User: My target is an MmcQ/YjbR family DNA-binding protein from Eubacteriales: MTGRELTGLCLTWPDAYEDYPFGDEWAVLRHRGTHKIFAMVFEREGKLLMNLKCEPMQAEFWRKVHPQVTPGYHMNKTHWNTIDVNGGLEEETLRGMIDHSWELTAPRERRKSR

My starting binder is this nanobody: ELQLVESGGGLVQAGGSLTVSCAASGRTDSIYIMAWSRQAPGKERELVAGIVNDGKKVYADTVKGRFTISRDNAKNTLYLQMNSLKPEDTAMYYCAAMVRSRRFGGGFKSYWGQGTQVTVSG

Computed backbone of the complex, before any changes:
């Protein structure tokens, strides 16, 4: 998966838009209304990486189960993970992590219906 | 809707053993992960052990070799066998489950039980 494909995937979530506050190296995915960040996409040392917000218990669990998941790079490490996107995670798991981050950062009145 | 109910907590002397259980009911077919976490007074909640639906188990370093997580899929019940208990293991123990969502995007949602108190004296 390329950075462009990954950014495109993130844009399929409701009200998502991409922003480049630090130039082209870091894509920042935000909620349109509040502008809160739900994902960051970047490359480092030849790896495609993504920062996602995560409930602390889930974050700790993902880090223990998946070597592709590490504490958030340049983020609060209690609430954010860094994912090695091409490191062998199942796509369903990756999509679930993106959705979880999106939900955590969404305005309360805009939470998805169940 | 998924519901989680813990049981089996109590008072035990240091060096003793205790098993806590978590019964899951409702939408149990969507459970991807079940886990135990704990919260001691004045401390943050921490992961103790977890089990993925494929059987993979994980443990916090502080409990490895002393605690064993297991799951009875027929009864939808999660267990935590705690051996060689220490006063530092005193906490409220919470059952948690991570469930696949059926909504657009395919996300994961966490469910928590009410907790069961484990107190280790001595």
């Amino acid at each position: 998966m390329t950075g462009r494909e990954l950014t495109g995937l993130c844009l399929t979530w409701p009200d998502a838009y991409e922003d480049y506050p630090f130039g082209d190296e870091w894509a920042v995915l935000r909620h349109r209304g509040t502008h809160k960040i739900f994902a960051m996409v970047f490359e480092r040392e030849g790896k495609l990486l993504m920062n996602l917000k995560c409930e602390p218990m889930q974050a700790e669990f993902w880090r223990k189960v998946h070597p592709q998941v590490t504490p958030g790079y340049h983020m609060n490490k209690t609430h954010w993970n860094t994912i090695d996107v091409n490191g062998g995670l199942e796509e369903e798991t990756l999509r679930g992590m993106i959705d979880h981050s999106w939900e955590l950062t969404a305005p309360r009145e805009r939470r998805k219906s169940r | 809707e998924l519901q989680l109910v813990e049981s089996g907590g109590g008072l035990v002397q240091a060096g003793g053993s205790l098993t806590v259980s978590c019964a899951a009911s409702g939408r149990t077919d969507s459970i991807y992960i079940m886990a135990w976490s704990r919260q001691a007074p004045g401390k943050e909640r921490e992961l103790v052990a977890g089990i993925v639906n494929d059987g993979k188990k994980v443990y916090a370093d502080t409990v490895k070799g002393r605690f064993t997580i297991s799951r009875d899929n027929a009864k939808n019940t999660l267990y935590l066998q705690m051996n060689s208990l220490k006063p530092e293991d005193t906490a409220m123990y919470y059952c948690a489950a991570m469930v696949r969502s059926r909504r657009f995007g395919g996300g994961f949602k966490s469910y928590w039980g009410q907790g069961t108190q484990v107190t280790v004296s001595g």

How does it sit on the target?

Reply: The structures and binding outcomes here are all computed rather than measured. Numbering runs sequentially along each chain, without an antibody scheme.

The nanobody covers two helical stretches. On the first, binder Y32, I33, V52, V58 and M98, with framework residues L47 and W112, lie against a largely hydrophobic patch that includes target M57, F61, W62 and V65. Binder S110 hydrogen-bonds to nearby target E55 and Q58. On the second, CDR3 rests F108 against target T93 and G96 and forms salt bridges from R100 to target E92 and from R103 to target D99 and E103.

User: Taking that as the parent sequence, is R103K predicted to impair binding?

Reply: No, predicted binding stays about the same. Lysine keeps the positive charge but loses the salt bridges to target D99 and E103 and finds no lasting partner. The contacts don't explain why this costs so little. The parent sequence keeps R103.

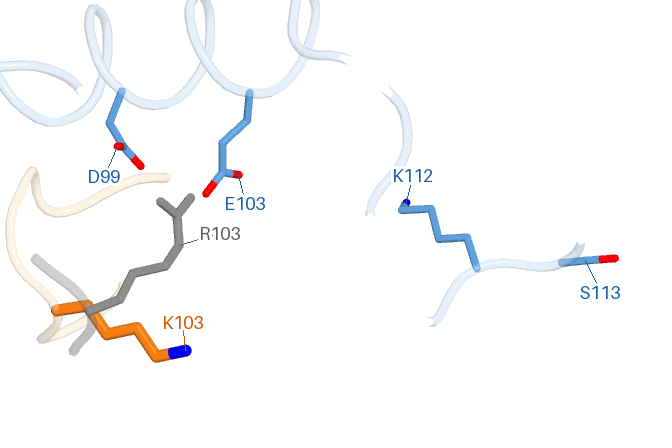
R103K, with the old side chain in gray, the new one in orange, and target D99, E103, K112 and S113 in blue. In every panel, a dashed line is a polar contact in that particular model; only those that persist from model to model count as bonds in the text.

User: Is S101T harmful or helpful to the modelled complex?

Reply: Helpful, by the prediction. Neither serine nor threonine at this CDR3 position steadily touches the target, but binder F104 now meets target P14, and binder G106 forms a backbone-to-backbone hydrogen bond with target G96. The branched threonine may act indirectly by shaping the loop. S101T joins the parent sequence.

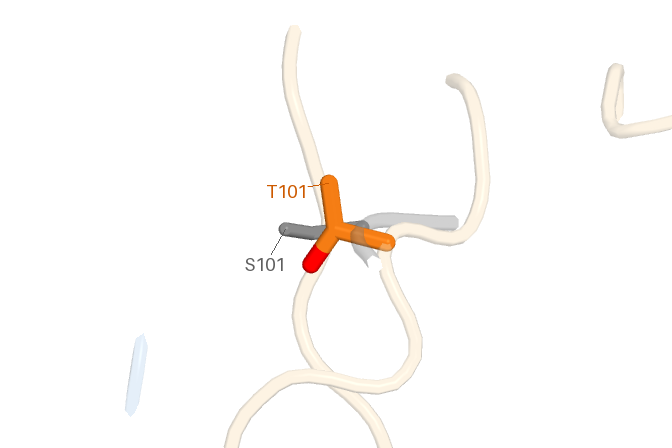
S101T, with no target residue near enough to be drawn.

User: Would the V99A/R103S variant be expected to bind better or worse than the parent sequence?

Reply: Neither; it is predicted to be about the same. Binder position 99 has no steady contact either way. S103 trades the arginine's salt bridges for a hydrogen bond to target D99 and removes a positive charge near target R114. The backbones of binder G107 and F108 gain bonds to target D99 and H100, while the contacts that came with S101T disappear. Gains and losses may cancel, and neither substitution is kept.

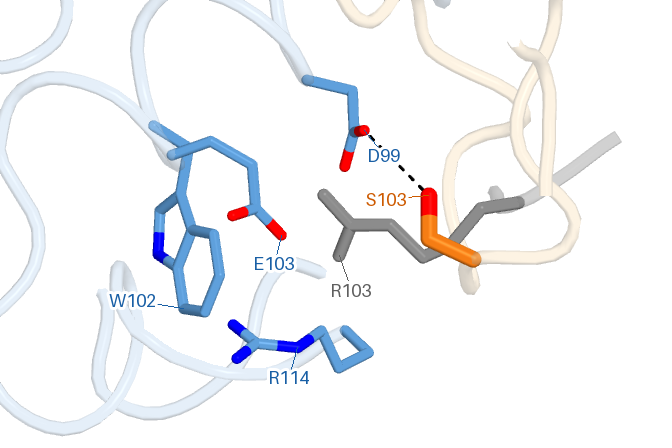
R103S beside target D99, W102, E103 and R114.

User: Does Y32M lose or gain predicted affinity?

Reply: It loses predicted affinity. Y32, in CDR1, lies against target W62, and flexible methionine may be a poor replacement for that aromatic pairing. The variant cannot be placed reliably, so this explanation is tentative. Y32 stays.

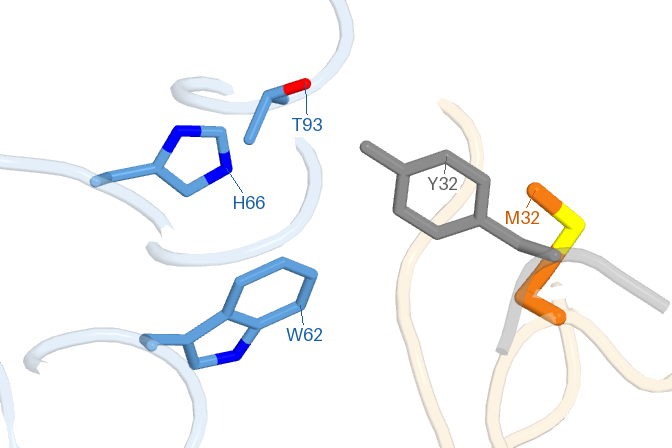
Y32M with target W62, H66 and T93.

User: Identify the impact of M98I on computed binding strength.

Reply: Computed binding strength increases. In CDR3, methionine touches target Q58 and W62, whereas isoleucine touches target M57 and Q58. Binder S110 gains a hydrogen bond to target E55, although binder G106 loses its bond to target G96. A shorter, stiffer hydrophobic side chain may sit better against this helix. M98I is carried forward.

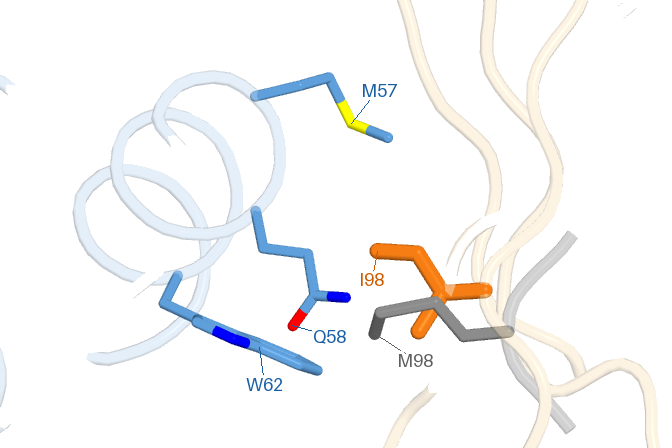
M98I with target M57, Q58 and W62.

User: So if I introduce I33W/R100D, does predicted binding go down?

Reply: Yes, it is predicted to drop. In CDR1, I33 touches target F61 and W62, and the larger tryptophan also reaches target M57 and Q58. D100 loses the salt bridge to target E92, whose negative charge it now shares. The binder shifts, bringing its R102 to target E92 and G96 but breaking the salt bridges of its R103. Bulk, charge reversal or both could be responsible, and the parent sequence is unchanged.

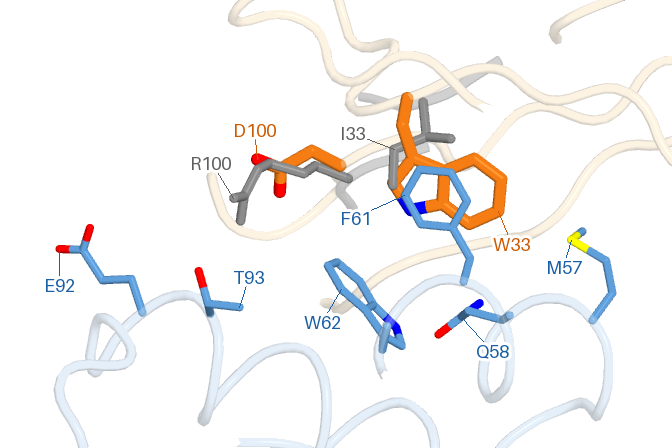
I33W/R100D with target M57, Q58, F61, W62, E92 and T93.

User: Does G105Y/S110T impair binding in the model?

Reply: No, it improves modelled binding. Binder G105 only grazes target E92 and R95, while tyrosine lies against target T12, W13, P14 and D99 and hydrogen-bonds to the T12 backbone. It takes over target W13 and P14 from binder F104. T110 keeps the serine's bonds to target E55 and Q58. The tyrosine's broad ring and hydroxyl offer a plausible explanation, but the two substitutions are not separated here. Both enter the parent sequence.

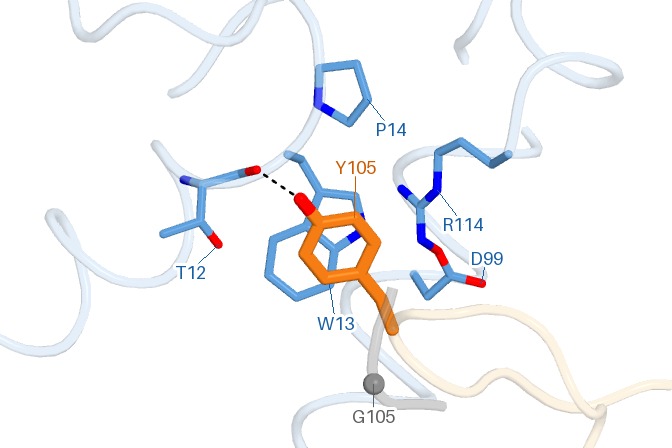
G105Y with target T12, W13, P14, D99 and R114.

User: Is V58W/Y105V expected to harm or help the complex?

Reply: It is expected to harm it. In CDR2, W58 keeps contact with target K64 but loses target V65. V105 retains only target W13 and has no hydroxyl to offer the target T12 backbone. Binder L47 also loses its backbone bond to target E60. Either substitution could account for the decline, and neither is kept.

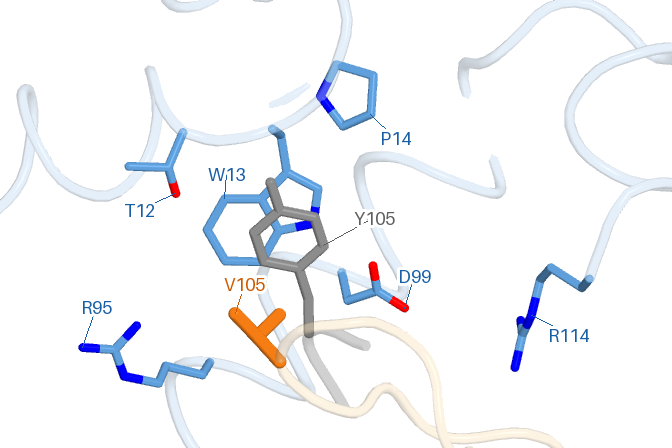
Y105V with target T12, W13, P14, R95, D99 and R114.

User: Would K109Y be predicted to bind better or worse than the parent sequence?

Reply: About the same, by the prediction. In CDR3, K109 only brushes target Q58, and tyrosine instead leans on R114, the target's last residue. A contact with a chain end may be too mobile to add much. K109 remains.

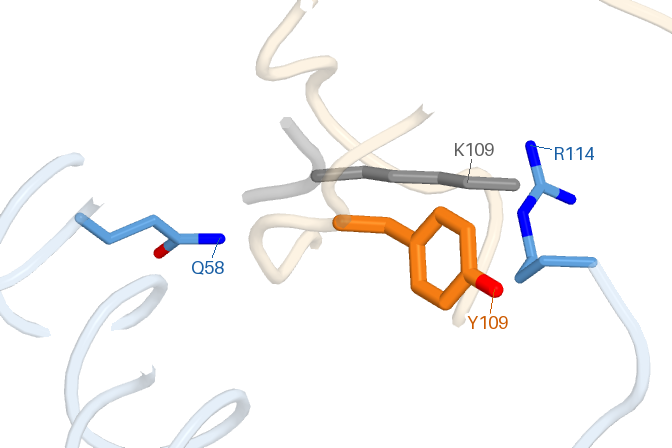
K109Y with target Q58 and R114.

User: Tell me whether G107A loses or gains computed affinity.

Reply: It loses computed affinity. Binder G107 skims target G96 and D99, while alanine presses against D99 and bonds to it through the backbone. Other hydrogen bonds appear too, but binder R100 loses its salt bridge to target E92, and binder R103 and Y105 lose some packing. Glycine may permit a CDR3 shape that an added methyl group disturbs. G107 stays.

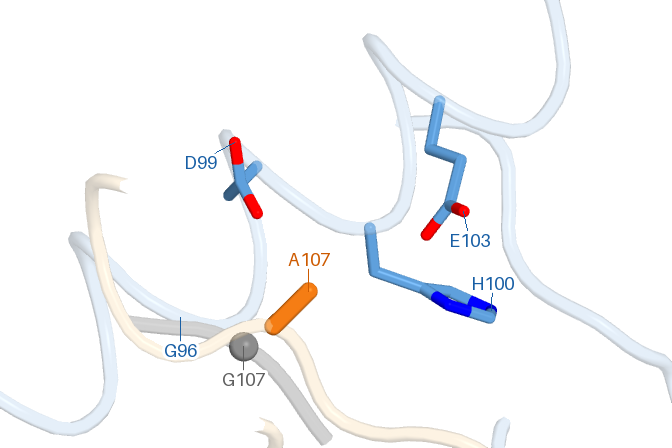
G107A with target G96, D99, H100 and E103.

User: What is the impact of F108S on predicted binding strength?

Reply: Predicted binding strength decreases sharply. Binder F108 spans both helical stretches, touching target W62, T93 and G96, whereas serine makes only glancing contact around target G96 and H100. The binder shifts, and its L47 loses contacts with target E60 and K64. This suggests that the large hydrophobic ring anchors the whole arrangement. F108 is retained.

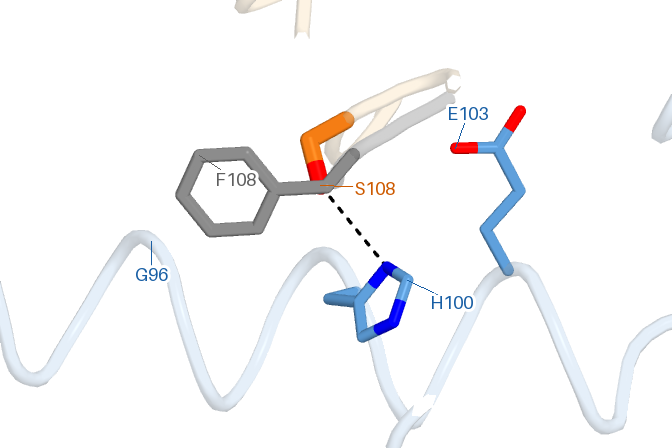
F108S with target G96, H100 and E103, the old binder overlaid on the new pose.

User: If I introduce Y32S/V58M, does modelled binding go down?

Reply: Yes, it drops in the model. Binder Y32 lies against target W62 and H66 and hydrogen-bonds to H66, and serine keeps none of this. At binder position 58, methionine touches target F61 and K64 in place of K64 and V65. The salt bridge from binder R100 to target E92 also goes. A need for the aromatic ring would fit Y32M too, but V58M may contribute. Neither is adopted.

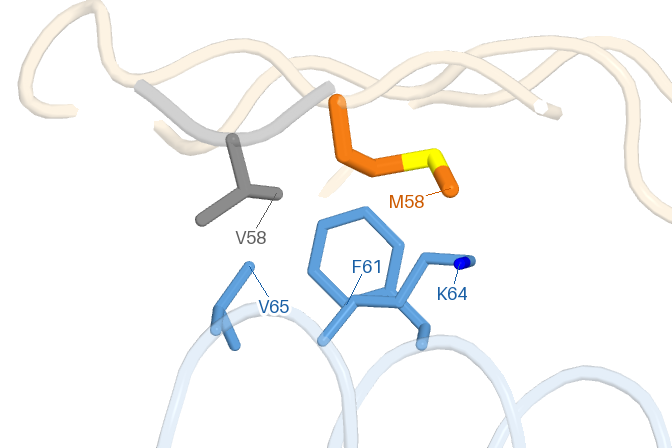
V58M with target F61, K64 and V65.

User: Does R103K impair predicted binding in the current parent sequence?

Reply: Yes, predicted binding is impaired. Lysine again loses the salt bridges to target D99 and E103, which arginine's broad charged group can reach together. The same substitution is neutral in the starting design, so the altered CDR3 may depend more on this arginine, though the contacts don't show why. R103 stays.

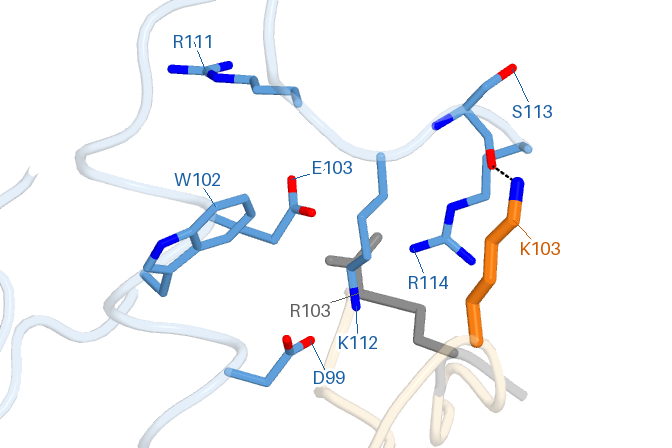
R103K with target D99, W102, E103 and R111 through R114.

User: Is I33A harmful or helpful to the predicted complex?

Reply: Helpful, and by a large predicted margin. Binder I33 touches target W62 and V65, while alanine touches only target F61. Elsewhere, binder R100 gains a hydrogen bond to the target E92 backbone, binder R103 meets target W102, and the binder F108 backbone bonds to target Q58. A small side chain facing the target's bulky rings may let the rest of the nanobody settle into place. I33A joins the parent sequence.

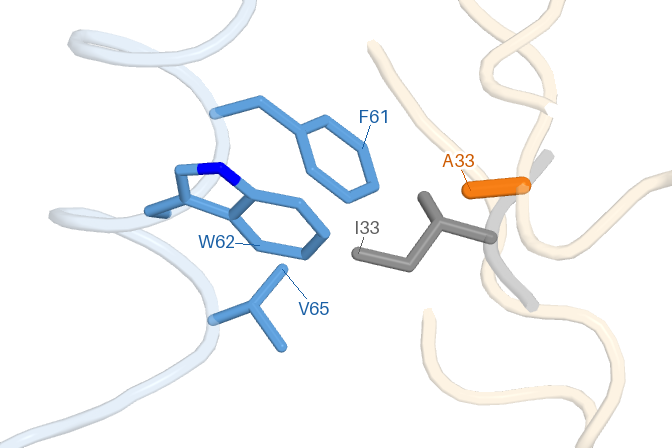
I33A with target F61, W62 and V65.

User: Would the reversion I98M be expected to bind better or worse?

Reply: Far worse than the parent sequence, by the prediction. Both side chains touch target M57, Q58, F61 and W62, so the contacts don't explain the gap. Isoleucine is favored in both backgrounds tried, which suggests that its branched shape matters. I98 is kept.

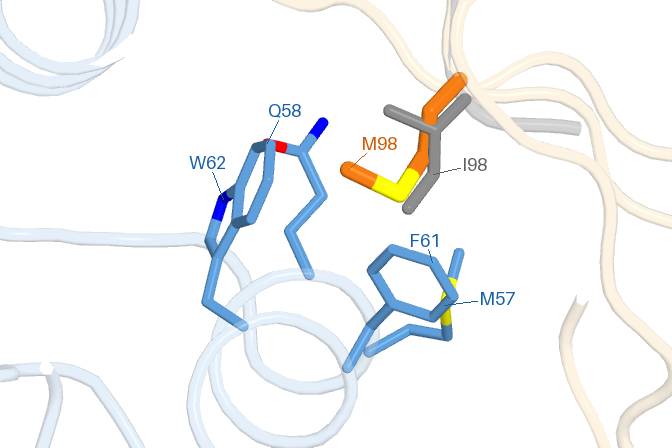
I98M with target M57, Q58, F61 and W62.

User: Does K109Y/T110N lose or gain predicted affinity?

Reply: It loses predicted affinity. Binder position 109 only grazes target Q58 with either residue. N110 keeps the hydrogen bonds to target E55 and Q58, but rests on Q58 instead of E55 and M57. Binder Y105 loses its bond to target T12, and binder R103 loses packing. Since K109Y alone is neutral in an earlier parent sequence, T110N is the likelier cause, though it is not isolated. Neither is kept.

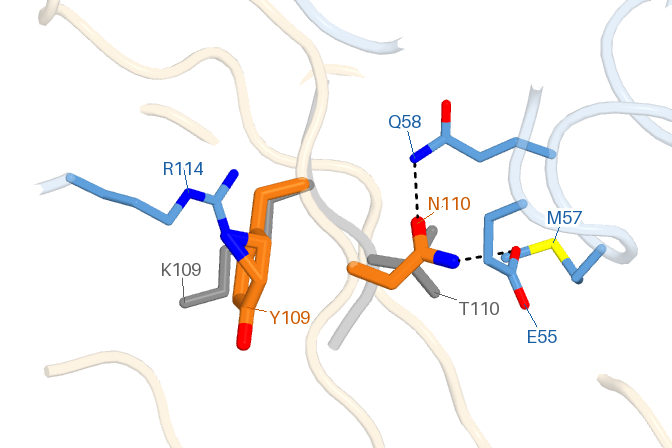
K109Y/T110N with target E55, M57, Q58 and R114.

User: Which design comes out best overall?

Reply: The I33A/M98I/S101T/G105Y/S110T variant, which has a confidently modelled interface and is predicted to bind far better than the start. Its sequence is: ELQLVESGGGLVQAGGSLTVSCAASGRTDSIYAMAWSRQAPGKERELVAGIVNDGKKVYADTVKGRFTISRDNAKNTLYLQMNSLKPEDTAMYYCAAIVRTRRFYGGFKTYWGQGTQVTVSG

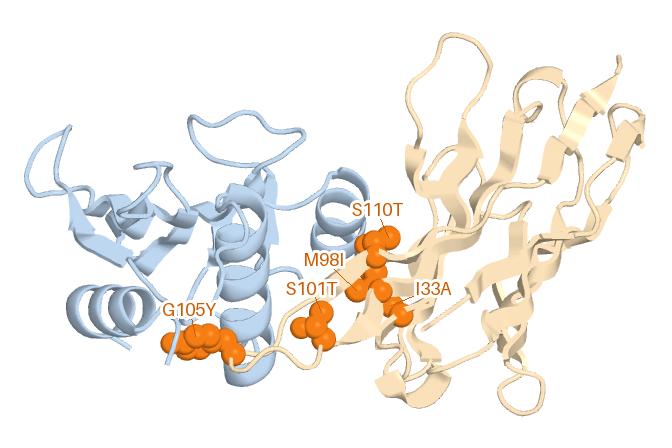
The whole final complex, with the target in pale blue, the binder in pale orange and the side chains that differ from the start as orange spheres.

User: What does this target want from a binder?

Reply: The predictions favor a closely fitted hydrophobic surface against target M57, F61, W62 and V65. On the binder, that means a small alanine at 33, a branched isoleucine at 98 and aromatic rings at 32 and 108, with L47, V52, V58 and W112 completing the patch.

Around this core, they favor binder Y105 against target T12 and W13, together with binder T110 bonding to target E55 and Q58. Binder arginines at 100 and 103 complement the acidic target E92, D99 and E103, although R100 is never varied alone and the value of R103 depends on the background. Binder T101 and G107 seem to matter through loop shape.

The predictions most strongly disfavor serine at binder position 108 and a return to methionine at 98. They also argue against replacing Y32 or enlarging G107. Evidence from paired substitutions is less certain, but it points away from tryptophan at 33, larger residues at 58, an acid at 100, valine at 105 and asparagine at 110.